User: The target is bacterial holo-[acyl-carrier-protein] synthase: MIYGVGTDLIEIRRVERVLARYGERFARRILCEPELARFRRHRQPAAYLAKRFAAKEAFTKALGTGIHAPANWHGVWVHNLRSGKPVLDFSPALRELLEARGIGRSHLSLSDERELASATVVLEFDPGAAA

The starting nanobody, numbered sequentially, is: QVQLQESGGGLVQAGGSLRLSCAASGYISSFLIMAWYRQAPGKEREFVAAISYNGDIDYADSVKGRFTISRDNAKNTVYLQMNSLKPEDTAVYYCAALEYDAGRMYDYWGQGTQVTVSS

Modelled complex:
Amino acid sequence: MIYGVGTDLIEIRRVERVLARYGERFARRILCEPELARFRRHRQPAAYLAKRFAAKEAFTKALGTGIHAPANWHGVWVHNLRSGKPVLDFSPALRELLEARGIGRSHLSLSDERELASATVVLEFDPGAAA
Amino acid sequence: QVQLQESGGGLVQAGGSLRLSCAASGYISSFLIMAWYRQAPGKEREFVAAISYNGDIDYADSVKGRFTISRDNAKNTVYLQMNSLKPEDTAVYYCAALEYDAGRMYDYWGQGTQVTVSS
């Protein structure tokens, strides 16, 4: 059973302008350390950051909280499996919140085109959780 | 709409001090970053100092050790304490803010305040 769905779109050029003004200090506000390490080496850092921004927004929309502790910028991050498939990871505090709400699974889809980055998140109830 | 208003500029002799303030008239608890930039005549606007909502601070090398950025969240205000001022610090100083609200990011600039350092 679906707990919630969230989607988000962001202009990559907006992220480029913010990076030009604030540099890596903007990236540090959004990205967890593993993501930041990848950002520093990425050939298209604005697109990379835009997708992570959108993923975290879509997640908090699916959860219904907005960006609010423990579901803040550093409480959730994107990890890529060996196949390249993006998945969400969570801090211990956020895992506790998800468990308390009976959320057992998350699904993430990311896409970008020259101008836009998008993310969709689906959260599912744990099959054994109370309705 | 957020509006940024700088104050505290003026004329000061070299070695002197000034304190700039930037008051935001909007919802400040959404700001990711607040910053100071400056622009001398005939030059490009350059970074001076920044403070993020969580308190992380950064300075340009040219002002490190002489300038201090701080903020008062209750007053929606950021400050720049400028000590040991040099003629090279003469510029229009601009407050900038990066706001995040409901999934959107907005950039704001203030109108600027003149700082003139005489020898």

Model: Every gain, loss and neutral result here, like every structure, is computed rather than measured.

User: How does L98T/Y100R/M105V/Y108N, in the binder's CDR3, fare?

Model: The starting design, our template, has no reliable placement on the target, so the original residues have no assignable contacts. This candidate scores below it. Its placement is also uncertain, and no single mutation can be blamed.

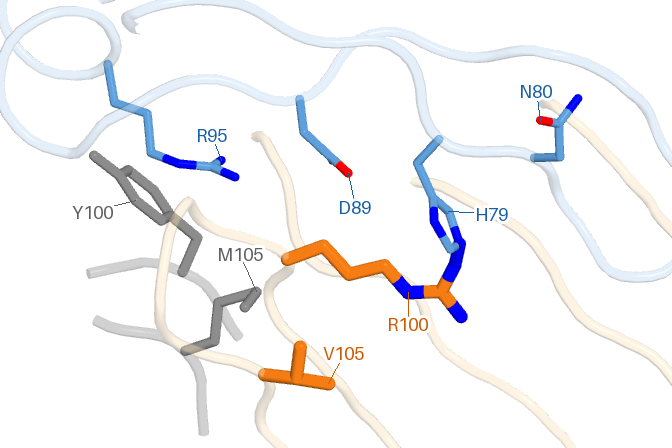
Y100R and M105V near target H79, N80, D89 and R95, with the old binder overlaid on the new pose, old side chains gray, new ones orange and target residues blue. These views use one predicted model apiece and draw its polar contacts as dashes; the text goes by what most predictions agree on, which may be fewer bonds.

User: What about D58Y, in CDR2?

Model: Trading this acid for an aromatic ring scores below the template. Neither version settles on the target, so contacts offer no explanation.

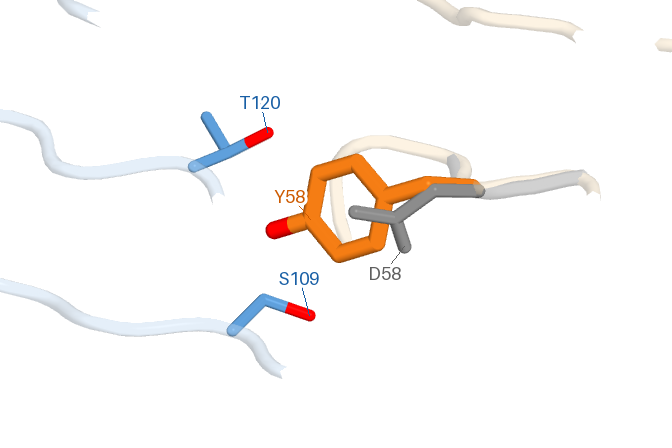
D58Y near target S109 and T120, with the old binder overlaid on the new pose.

User: And L98H, in CDR3?

Model: It scores below the template, still without a dependable pose. Histidine is more polar than leucine, so the position may prefer a hydrophobic side chain.

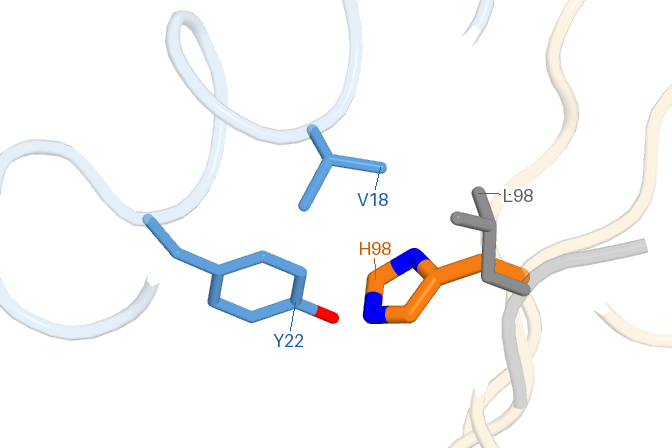
L98H beside target V18 and Y22, with the old binder superimposed on the new pose.

User: L32I/A35I/S52W/G103R spans all three CDRs. What happens?

Model: The combination scores below the template, and its binding mode stays unresolved. Three of the mutations add bulk, but their effects cannot be separated.

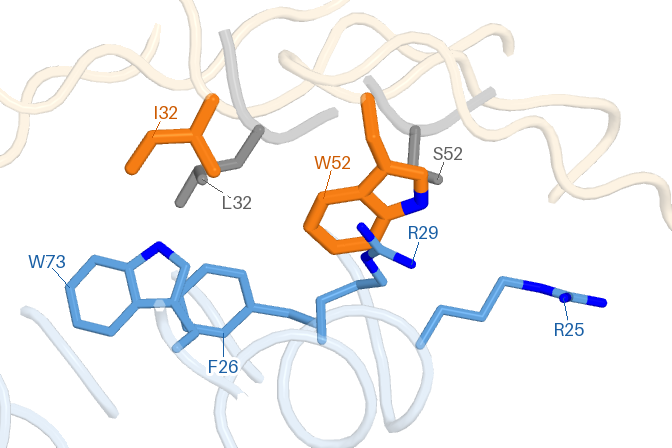
S52W and L32I with target R25, F26, R29 and W73.

User: What does A96F do at the base of CDR3?

Model: With a ring added to this small side chain, the candidate scores below the template. Room may be limited there, though no trustworthy pose confirms it.

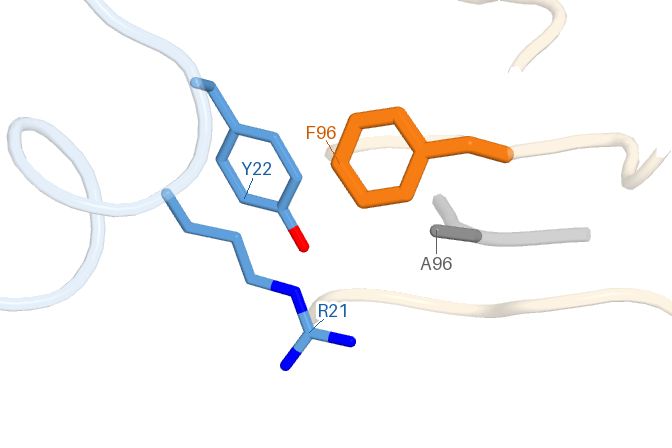
A96F beside target R21 and Y22.

User: How about M105D, further along CDR3?

Model: Aspartate scores below the template's methionine. The placement remains unclear, but a short, charged side chain may be a poor substitute for a hydrophobic one.

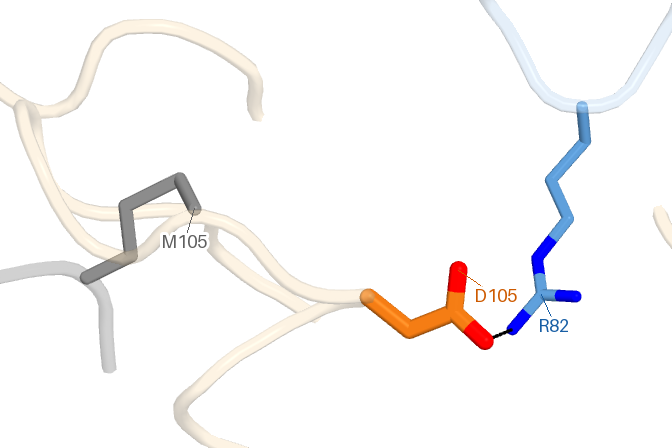
M105D near target R82, with the old binder overlaid on the new pose.

User: Back in CDR2, how does D58W compare?

Model: It scores below the template, with no convincing pose. Both aromatic replacements lose, suggesting that the charge or small size of D58 is useful.

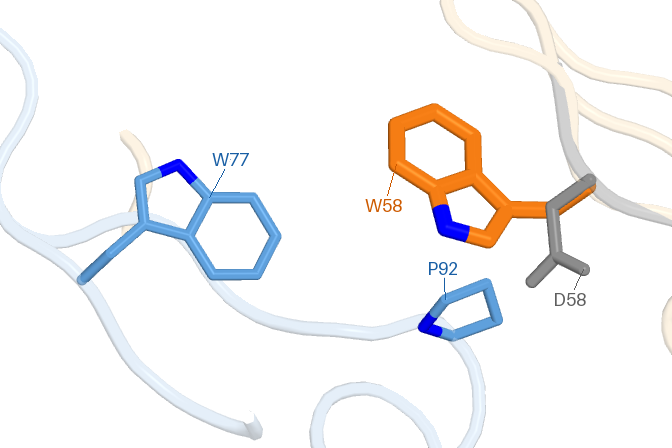
D58W near target W77 and P92, with the old binder superimposed on the new pose.

User: And Y53W, in the same loop?

Model: The larger ring scores below the template. The binder's position is still uncertain, leaving the cause open.

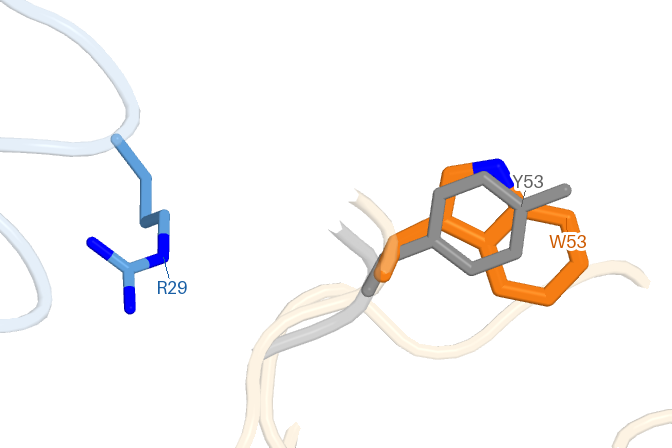
Y53W beside target R29.

User: What comes of M105L, in CDR3?

Model: M105 has no assignable contacts. This candidate scores above the template and replaces it. The binder now has a credible pose, with L105 resting against target F26 and F53 and making a backbone hydrogen bond to target R14. Leucine is hydrophobic like methionine but less flexible, and its shape probably suits this aromatic patch better.

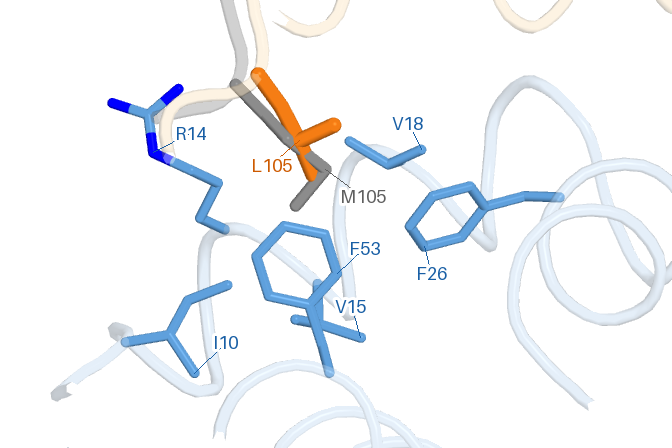
M105L among target I10, R14, V15, V18, F26 and F53.

User: On that template, what does L98D do?

Model: L98, in CDR3, lies against target V18, Y22 and F26. The mutation scores far below the template, and the pose becomes unreliable. Burying a carboxylate in that hydrophobic patch would probably cost it favorable contact with water.

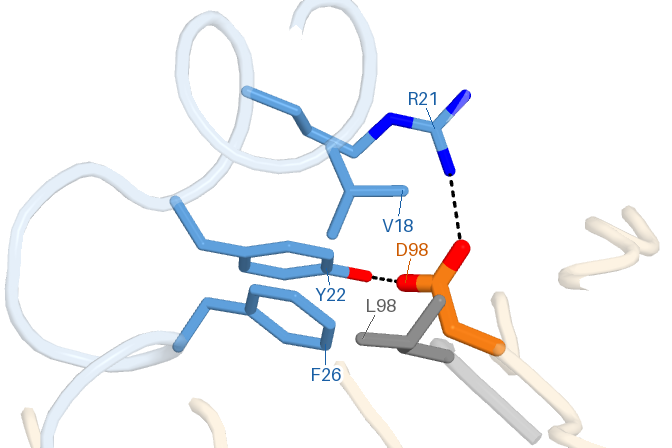
L98D with target V18, R21, Y22 and F26.

User: How does I33Y, in CDR1, turn out?

Model: I33 nestles against target Y22, R25 and F26. With tyrosine there, the candidate scores far below the template and has no clear placement. The ring is plausibly too large for the space isoleucine fills.

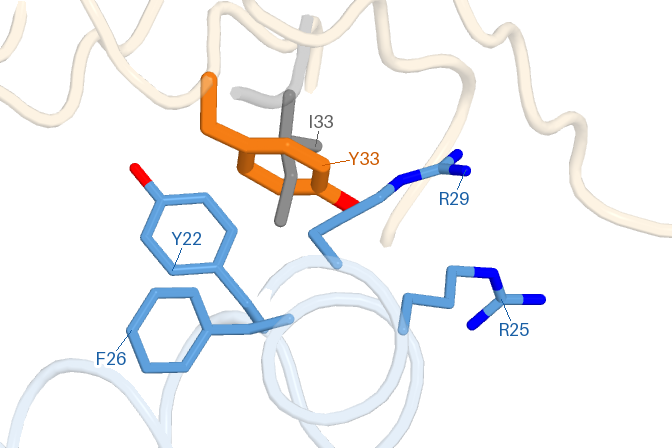
I33Y with target Y22, R25, F26 and R29.

User: What about A96K, in CDR3?

Model: A96 only grazes target R21 and Y22. Lysine scores far below it, and the defined pose disappears. Since phenylalanine also loses here, crowding is a likely cause, perhaps compounded by repulsion from target R21.

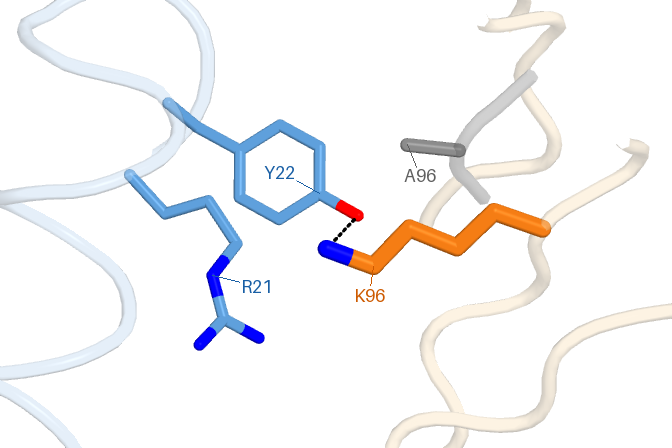
A96K beside target R21 and Y22.

User: And I33V/A50G/L98F/L105I, across the three CDRs?

Model: Binder I33, L98 and L105 all meet target F26 and its surroundings, while A50 brushes target R25. Together the mutations score far below the template, leaving no dependable pose. Reshaping so much of the hydrophobic surface may spoil its fit, although this candidate isolates no culprit.

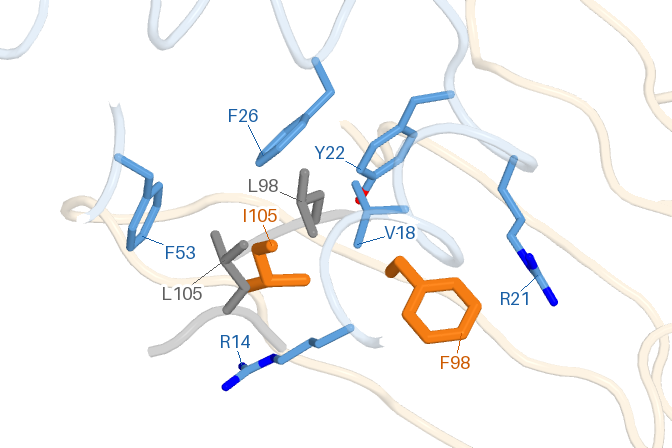
L105I and L98F with target R14, V18, R21, Y22, F26 and F53.

User: What does L98F do alone?

Model: It replaces the leucine touching target V18, Y22 and F26, and scores far below the template. This mutation is enough to unsettle the pose, so shape seems to matter as well as hydrophobicity. Whether the other three mutations are tolerated remains unknown.

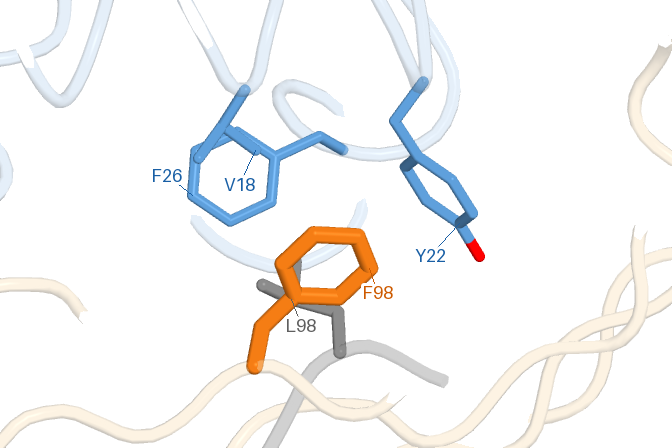
L98F beside target V18, Y22 and F26.

User: And L98W?

Model: The same leucine contacts are at stake, and tryptophan scores far below the template, with no reliable placement. Taken with histidine, aspartate and phenylalanine, this suggests a site suited to a compact aliphatic side chain.

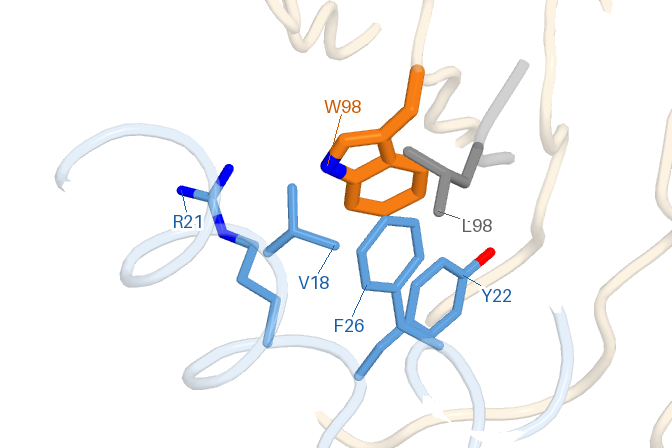
L98W with target V18, R21, Y22 and F26.

User: D101R reverses a charge in CDR3. How does it fare?

Model: D101 makes no lasting contact with the target. Arginine scores above it, so D101R joins M105L in the template. R101 has no steady partner either, but binder Y108 gains a backbone hydrogen bond to target R21. The effect may be indirect, through loop shape, since contacts at position 101 do not explain it.

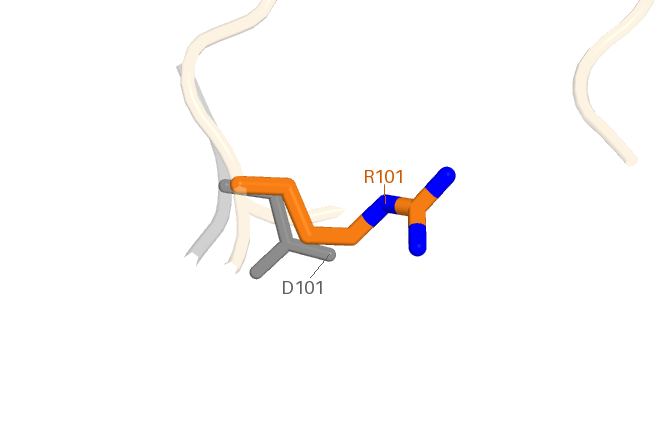
D101R, with no target residue near enough to be drawn.

User: What happens with S52D/Y53D/N54D/D107S?

Model: In CDR2, S52 rests against target R29, which Y53 and N54 just skim. In CDR3, D107 lies against target R21 and forms a salt bridge with it. The candidate scores above the template, and all four mutations carry forward.

D53 now forms a salt bridge with target R29, while D52 and D54 touch it much as their predecessors do. Binder D56 gains a salt bridge to target R28. In exchange, S107 only brushes target V18, R21 and Y22, and binder I33 and Y37 lose their packing against target R29 and R21, respectively. A more acidic CDR2 facing these arginines probably outweighs the losses, though no mutation can take individual credit.

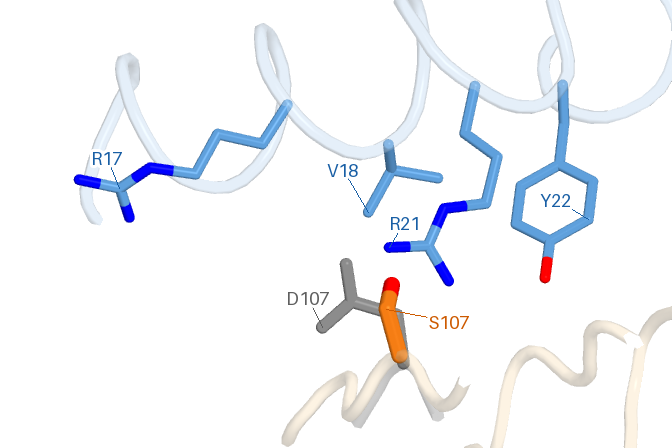
D107S with target R17, V18, R21 and Y22.

User: What if D54N restores that asparagine?

Model: D54 has only a glancing contact with target R29. The candidate scores about level with the template, which keeps D54. N54 touches R29 just as lightly, while binder Y37 regains packing against target R21 and binder D52 loses its packing against R29. The charge at position 54 appears dispensable.

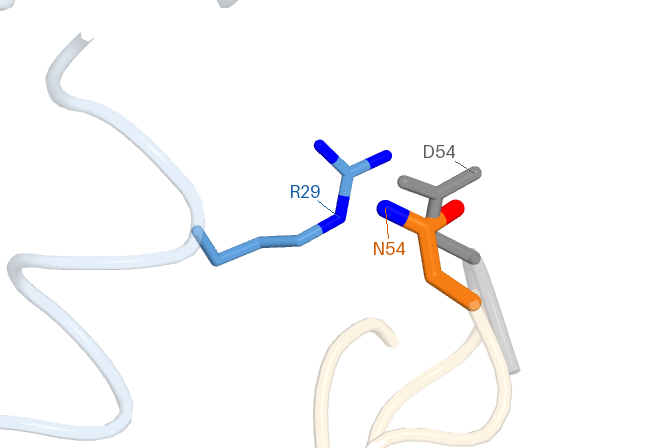
D54N beside target R29.

User: Which design is best overall?

Model: The template carrying S52D/Y53D/N54D/D101R/M105L/D107S scores far above the start, with moderate confidence in its predicted interface. Its sequence is: QVQLQESGGGLVQAGGSLRLSCAASGYISSFLIMAWYRQAPGKEREFVAAIDDDGDIDYADSVKGRFTISRDNAKNTVYLQMNSLKPEDTAVYYCAALEYRAGRLYSYWGQGTQVTVSS

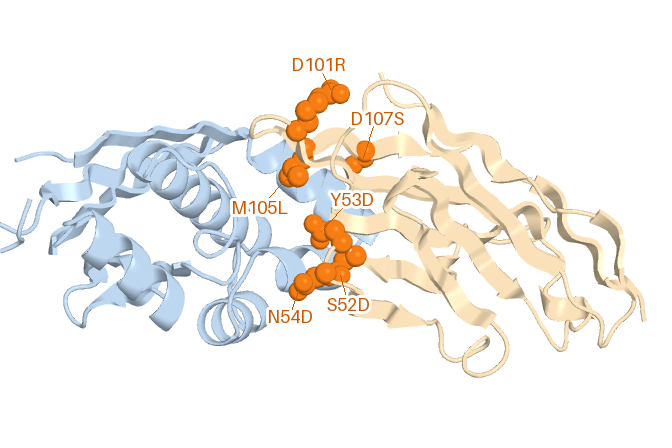
The final complex, with the target pale blue, the binder pale orange and side chains that differ from the start as orange spheres.

User: What does this target want from a binder?

Model: The predictions favor a closely fitted aliphatic core of binder I33, L98 and L105 around target F26, reaching V18, Y22 and F53 on the target's helices. Beside it, binder Y100 contacts target F53, I67 and W73 and hydrogen-bonds to E57, although it is never varied alone.

They also favor an acidic CDR2 facing the target's arginines, with binder D53 pairing with R29, and D56 and D58 with R28. Position 54 accepts aspartate or asparagine, and arginine is preferred to aspartate at 101. Framework aromatics complete the modelled interface: binder F47 lies against target R25, W109 lies against target R21, and Y37 hydrogen-bonds to the backbone of R21.

The changes to avoid, by these predictions, are rings or an acid at binder position 98, an acid at 105, tyrosine at 33, large side chains at 96, tryptophan at 53 and aromatics at 58. Leucine-sized packing in the center and acids beside the arginines are expected to serve better than added bulk.